# Substitutions in a minibinder against an Hsp20/alpha crystallin family protein

The target is an Hsp20/alpha crystallin family protein from Streptomycetaceae.

Target sequence: MFMRTAVTRQVDPTARATRPGSVSWPAPIPVDAWREGDRFVIALDLPGVPAEAVDVEVTGRLVTVRAERRPAQLGQGARVEASERRHGVFARRIELADTLDPGRLQAALDDGVLTLTVPVKQVAKPRRITVQGSAGAQPRPRQDAAAPAAA

Starting binder sequence: QSFIERFEAMSDEERTREMRRLIRMFRSNPNLPVKPLAIISDDGDDDDDGHTLIFEENGTLYMLRLQ

Computed backbone of the complex, before any changes:
Amino acid sequence: MFMRTAVTRQVDPTARATRPGSVSWPAPIPVDAWREGDRFVIALDLPGVPAEAVDVEVTGRLVTVRAERRPAQLGQGARVEASERRHGVFARRIELADTLDPGRLQAALDDGVLTLTVPVKQVAKPRRITVQGSAGAQPRPRQDAAAPAAA
Amino acid sequence: QSFIERFEAMSDEERTREMRRLIRMFRSNPNLPVKPLAIISDDGDDDDDGHTLIFEENGTLYMLRLQ
């Protein structure tokens, strides 16, 4: 049975480096990606981030996701005893193949997951052109079944 | 032989070189028999690591990660 995933890893001495989550050094966003029919789907984990704090920018084939997660507001006299949740700015860059259509990208945030859906570019479909004649022409308010305009 | 079969037979050093070659070719946009669908990366200044290639071969998507 052939394995469907291949992962190449080097020892990365910076694998444990903590990024501060600022505009200059955004923290990474966990990502999954898959294909659904004629669409490429990307899911990004952004728990606790409201939609107004998410920015998705498309420039050519480049999609940039930025988000901000604010720390909890602490009550008076509170002391932080443990802090493992990352806060601040998060980002991911996605460079799409030219077979995908970023102009039709859709984005939705639900249950702390941002989902980007990018359709595959469609081949131009044949289109029937209505030829109008001068004799007896009148407006067509709607189409009949199986009766398109004359060729 | 499929790209995945050849890639899995490579040593770690060969895989790293192949991944970097594919990233460069994807960005230069030449015609390739096998072309990644996407490169996913962190938004860092000098980080060549952390790139993930997503590509399709024979209807199967693969995720390859450069460390």

All structures and outcomes here are computational predictions, and none has been checked by experiment.

## Round 1: I39L + D43V

I39L + D43V ranks better than the starting design and becomes the running best. The start has no reliably predicted placement on the target, so there are no earlier contacts to compare.

Leu39, in the binder's first strand, now forms a backbone-to-backbone hydrogen bond with target Glu95 and rests against that residue. Val43, in the following loop, lies against target Pro26, Ala91, Arg92 and Arg93. Valine plausibly suits the nonpolar surface offered by proline, alanine and the arginine stems. Because the substitutions arrive together, neither can take the credit alone.

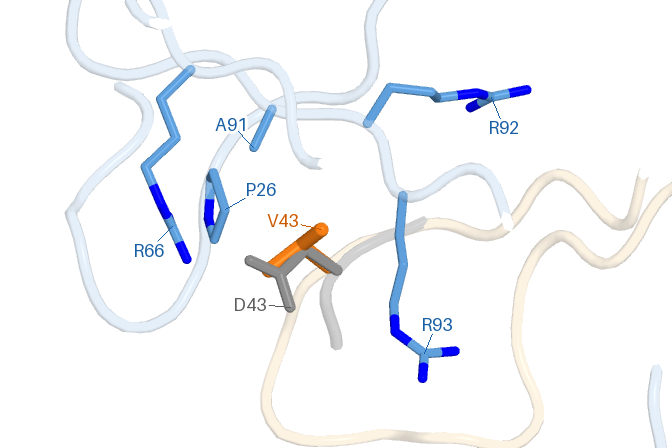
D43V is shown with target Pro26, Arg66, Ala91, Arg92 and Arg93, with the old side chain in gray, the new one in orange and the target's residues in blue. Each close-up shows one of several predicted models, with close polar atoms joined by dashes; only those that persist from model to model count as bonds in the text.

## Round 2: R20G + F26S + R27L + N31Y

With R20G + F26S + R27L + N31Y, the design scores below the running best and no longer has a dependable docked position. Binder Arg20, in the second helix, and Asn31, in a loop, have no consistent target contact to lose.

The other two positions, also in the second helix, do. Phe26 lies against target Arg61, Glu95, Leu96 and Ala97, while Arg27 forms a salt bridge with target Glu95. Serine gives up the aromatic surface and leucine gives up the charge. Glycine may also destabilize the helix, so there are several possible causes.

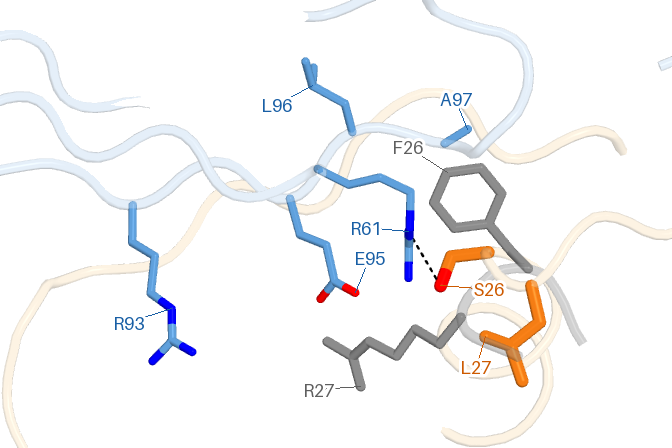
F26S and R27L are shown with target Arg61, Arg93, Glu95, Leu96 and Ala97.

## Round 3: R27Y + I40V

R27Y + I40V ranks about level with the running best and is not kept. Binder Arg27 has a salt bridge to target Glu95 and a backbone hydrogen bond to target Arg61, but it also sits near the like charge of target Arg93. Tyr27 only grazes Arg93. In the first strand, the smaller Val40 keeps the contacts of Ile40 with target Arg92 and Ile94 but loses Val31.

The binder shifts, bringing its Ile54 against target Ala33 and giving up some contacts elsewhere. Relief of charge repulsion may offset the losses. Either way, the salt bridge from position 27 appears dispensable in this combination.

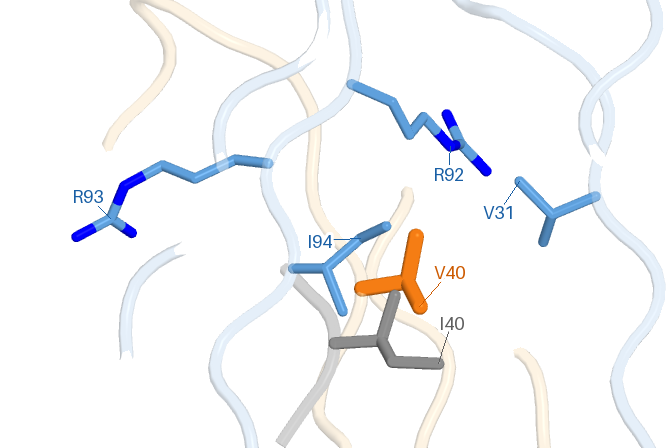
I40V is shown with target Val31, Arg92, Arg93 and Ile94.

## Round 4: E56Q

E56Q is predicted to impair binding. Glu56, in the binder's second strand, forms a salt bridge with target Arg35, and with glutamine there the complex cannot be modelled with confidence. Glutamine has nearly the same size and shape and can still hydrogen bond, so the missing negative charge is the likely cause.

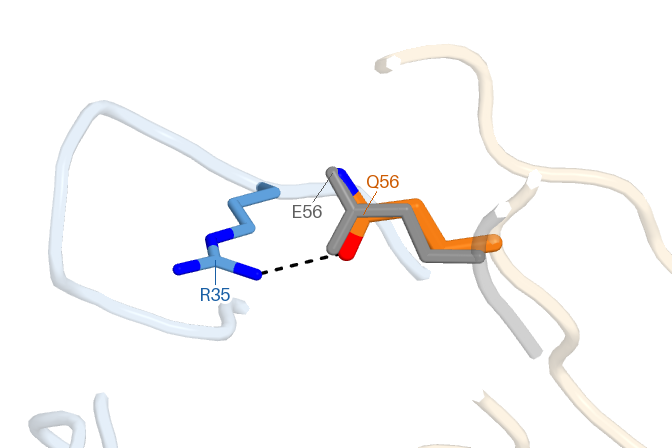
E56Q is shown with target Arg35.

## Round 5: L37I + L39R

L37I + L39R ranks worse than the running best, leaving the binder's placement uncertain. Both positions are in the first strand. Leu37 lies against target Phe40 and pairs its backbone with target Ala97, while Leu39 pairs with target Glu95.

Isoleucine branches closer to the backbone than leucine and may fit less well at position 37. Arginine might seem a natural partner for Glu95, but it also puts a long, charged side chain near target Arg93. This round cannot separate the two effects.

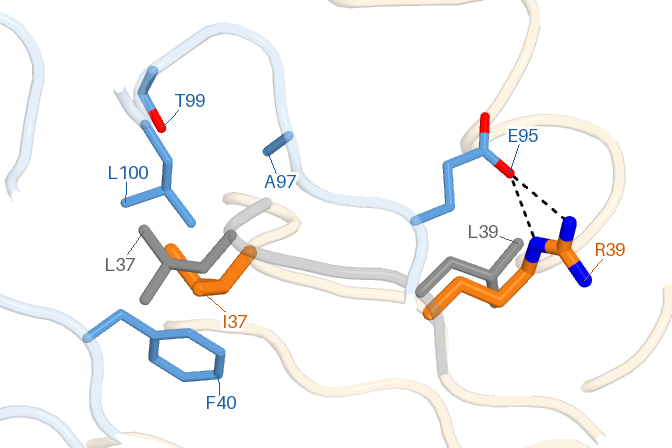
L37I and L39R are shown with target Phe40, Glu95, Ala97, Thr99 and Leu100.

## Round 6: E56K

The E56K variant is expected to be a weaker binder than the running best, and it has no reliable bound arrangement. Lysine replaces the binder's acidic partner for target Arg35 with a positive charge. Since neutral glutamine also fares worse, repulsion need not be the explanation: losing the salt bridge accounts for both results. Glu56 stays.

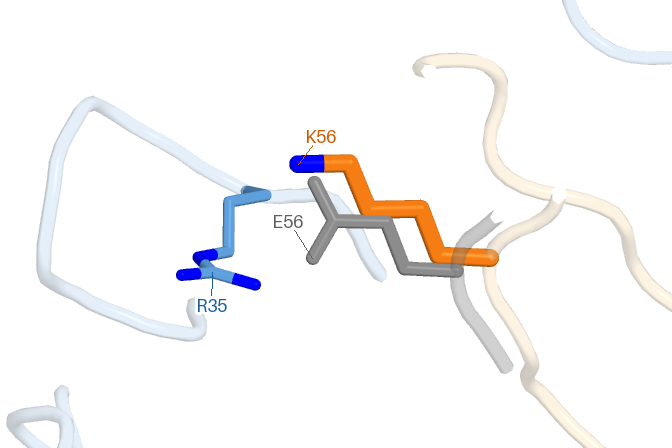
E56K is shown with target Arg35.

## Round 7: F26I + D49E

F26I + D49E scores below the running best, and the prediction no longer settles on a placement. Binder Asp49 is a loop residue with no lasting target contact, and glutamate preserves its charge.

Suspicion therefore falls on Phe26 and its contacts with target Arg61 and the stretch from Glu95 to Ala97. Isoleucine is hydrophobic but lacks the broad, flat ring. Together with round 2, this suggests that the ring matters, although position 26 is not changed alone in either round.

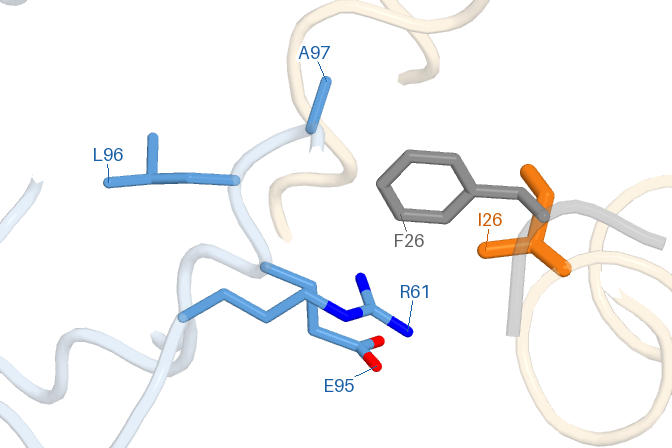
F26I is shown with target Arg61, Glu95, Leu96 and Ala97.

## Round 8: L39N

On its own, L39N is predicted to impair binding, and confidence in the docked position is lost. Binder Leu39 both touches target Glu95 and hydrogen bonds to its backbone. Asparagine has the same backbone groups, but it is polar and less favorable in a strand.

The pairing probably depends on a suitable side chain to support it. A preference for leucine's nonpolar shape would also fit the poorer designs carrying arginine or isoleucine here, though those differ at another position too.

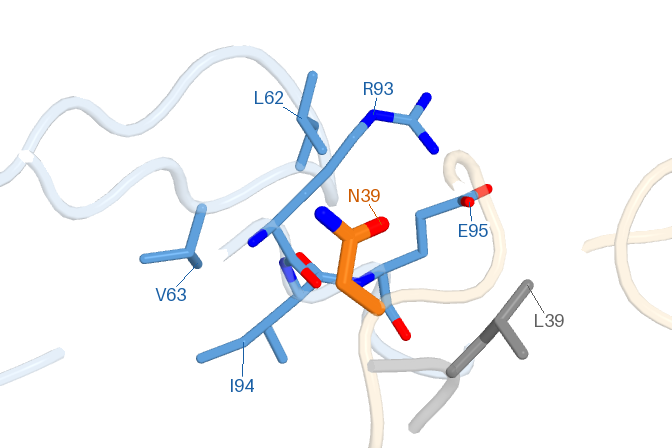
L39N is shown with target Leu62, Val63, Arg93, Ile94 and Glu95, with the variant laid onto the earlier design's pose.

## Round 9: R27A + P36L + D46E + D48E

The combination R27A + P36L + D46E + D48E ranks worse than the running best. Ala27 only brushes target Arg61 and Glu95, giving up arginine's salt bridge and backbone hydrogen bond. At the start of the binder's first strand, Pro36 and Leu36 both make only marginal contact. Loop positions 46 and 48 have no steady target partner before or after.

The binder shifts: its Leu39 loses side-chain contact with target Glu95, while its Leu61 gains target Ala6 and Phe40 and its Glu8 gains a salt bridge to target Arg9. Round 3 tolerates similar losses around Glu95, so these alone do not explain the drop.

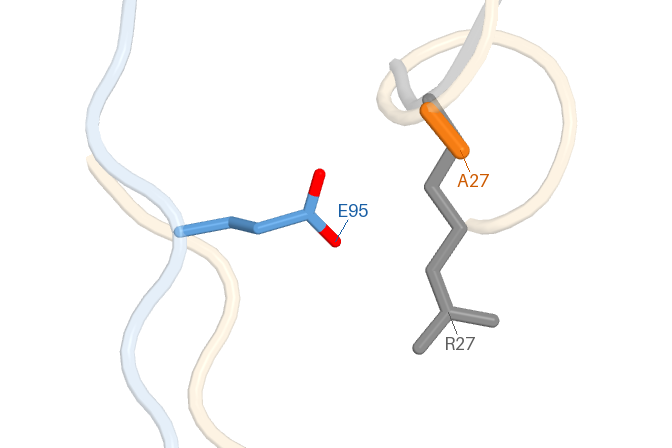
R27A is shown with target Glu95, with the old binder laid onto the new pose.

## Round 10: A38S

A38S is expected to make a weaker binder, and the model can no longer place it reliably. Ala38, in the binder's first strand, sits against target Phe40. Serine adds only a hydroxyl, but that puts a polar group beside an aromatic ring, near target Ile94 and Leu96. The likely cost is burying the hydroxyl without a good hydrogen-bond partner.

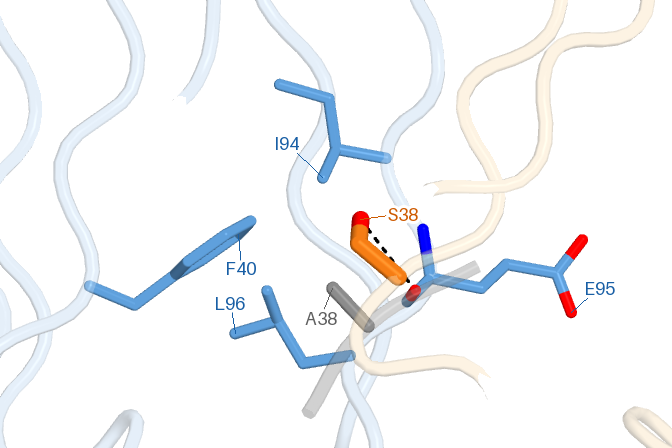
A38S is shown with target Phe40, Ile94, Glu95 and Leu96.

## Round 11: L61T

L61T scores above the running best and is carried forward. Leu61, in the binder's third strand, lies against target Trp34 and Arg35, whereas Thr61 makes only glancing contact with Arg35, and the binder shifts.

The contacts do not explain the gain. Threonine favors strands, and its smaller size may let the binder settle more comfortably, but both ideas are inferences.

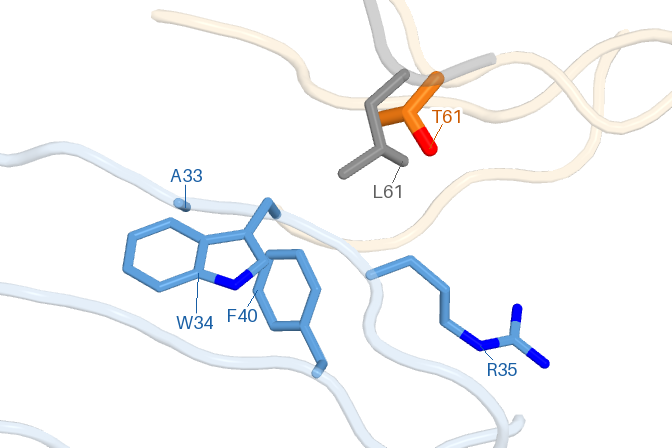
L61T is shown with target Ala33, Trp34, Arg35 and Phe40.

## Round 12: V43E

V43E alone ranks worse than the running best, so valine stays for this round. Binder Val43 contacts target Pro26, Ala91 and Arg92. Glu43 keeps Ala91 and picks up Thr64 but loses the other two. Elsewhere, binder Phe26 gains a backbone hydrogen bond to target Arg61.

Despite the nearby arginines, the glutamate forms no salt bridge. It appears to give up nonpolar contact without gaining a partner for its charge.

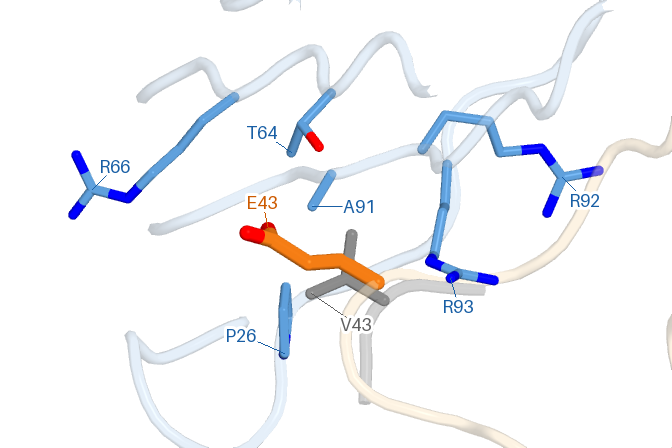
V43E is shown with target Pro26, Thr64, Arg66, Ala91, Arg92 and Arg93.

## Round 13: V43E + I54V + T60E + R65T

V43E + I54V + T60E + R65T is predicted to improve binding and becomes the running best. The binder shifts, and this time Glu43 forms a salt bridge with target Arg66 while still touching Ala91. In the second strand, Val54 contacts target Ala33 as well as the Phe40 that Ile54 touches. Positions 60 and 65, in the third strand, have no consistent target contact in either form.

Binder Ala38 also gains target Leu96 and Glu56 settles against target Arg35, while Pro36 leaves target Ala97. Comparison with round 12 shows that the gain needs at least one of the other substitutions. They may position the binder so that Glu43 reaches a partner, but which one matters is unresolved.

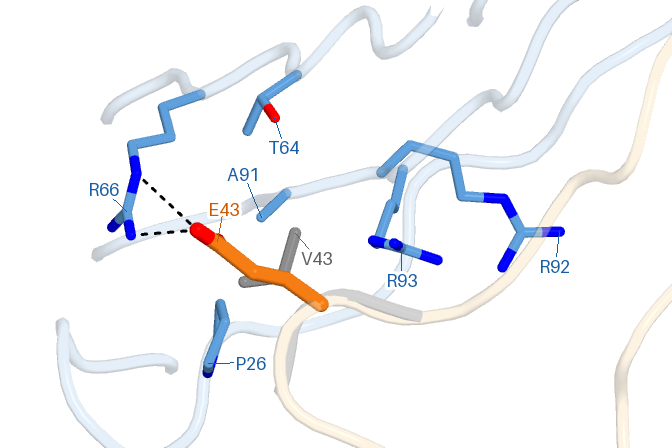
V43E is shown with target Pro26, Thr64, Arg66, Ala91, Arg92 and Arg93.

## Round 14: N31P + D48L

N31P + D48L ranks better than the running best, and both substitutions are kept. These binder loop positions have no steady target contact before or after, although the pose moves. Proline may stiffen its loop, and leucine removes a charge from a very acidic stretch. Direct contacts offer no explanation for the result.

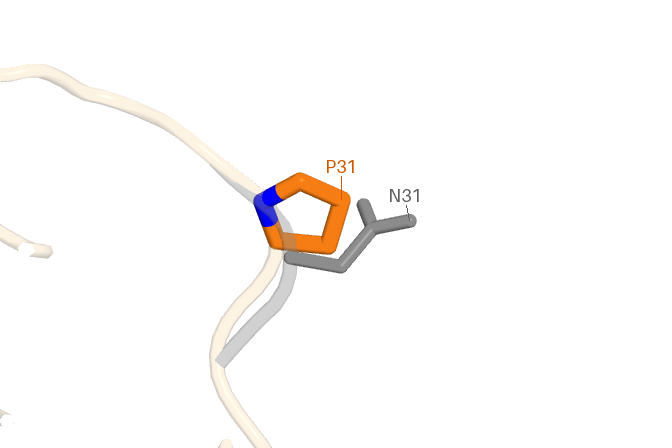
N31P is shown, with no target residue close enough to be drawn.

## Round 15: S28A + N29G + P30L + H51F

With S28A + N29G + P30L + H51F, the design scores above the running best and replaces it. Binder Asn29 gives up a hydrogen bond to target Asp98, the pose shifts, and none of the new side chains holds a lasting target contact.

Any benefit is probably indirect. Alanine suits the end of the second helix, glycine and leucine change the shapes open to the next loop, and phenylalanine could improve the binder's own packing at its second strand.

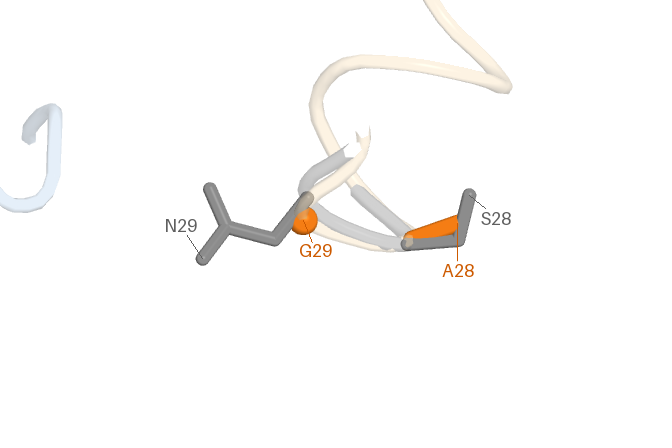
N29G and S28A are shown with the old binder laid onto the new pose and no target residue close enough to be drawn.

## Round 16: T16V + A28S + G29N + F51T

T16V + A28S + G29N + F51T leaves the ranking essentially unchanged and is not carried forward. The restored binder Asn29 only skims target Arg61 and Asp98. Positions 16 and 28 in the second helix and 51 in the second strand remain without steady target contacts.

Undoing two of round 15's substitutions and replacing a third has little net effect, which suggests that Ala28, Gly29 and Phe51 are not essential. Leu30 is common to both designs but is never tested alone.

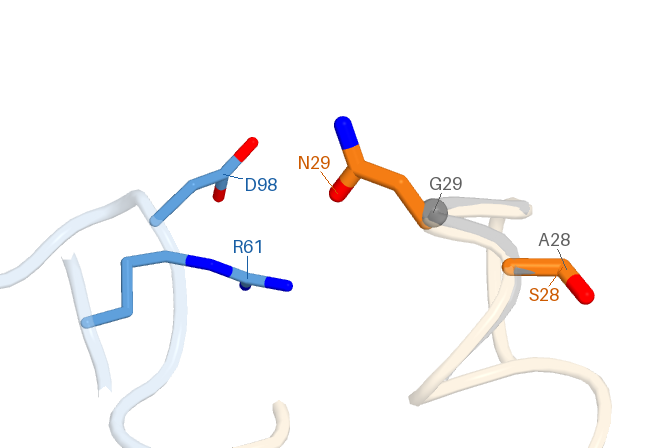
G29N and A28S are shown with target Arg61 and Asp98.

## The resulting design

The overall best is the round 15 design, which accumulates the substitutions of rounds 1, 11, 13, 14 and 15, with Glu43 replacing the earlier Val43. It ranks far better than the start and has a confidently predicted interface.

Final binder sequence: QSFIERFEAMSDEERTREMRRLIRMFRAGLPLPVKPLALISDEGDDDLDGFTLVFEENGETYMLTLQ

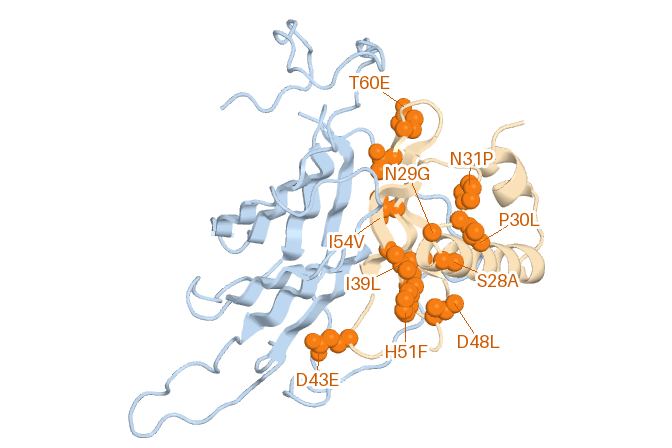
The whole final complex is shown with the target in pale blue, the binder in pale orange and the side chains that differ from the start as orange spheres.

## What this target wants from a binder

The predictions favor a binder strand that pairs with the target's backbone, with binder Leu37, Leu39 and Ser41 hydrogen bonding to target Ala97, Glu95 and Arg93, respectively. Nonpolar side chains support this pairing. Binder Leu37, Ala38 and Val54 meet target Phe40, Ile40 meets target Arg92 and Ile94, and the ring of Phe26 covers target Glu95 and Ala97.

Around this core, the predictions favor acidic side chains that reach the target's arginines: binder Glu56 for Arg35, Asp42 for Arg19 and Arg92, and Glu43 for Arg66. Glu43 appears only in a better design when that salt bridge forms; without it, valine ranks better. Binder Arg27 pairs with target Glu95 but sits near Arg93 and seems more negotiable. At position 61, threonine is favored over leucine.

The clearest things to avoid are a polar side chain at binder position 38 or 39 and loss of the negative charge at 56. Replacing Phe26 also looks risky, though that evidence comes only from combined substitutions.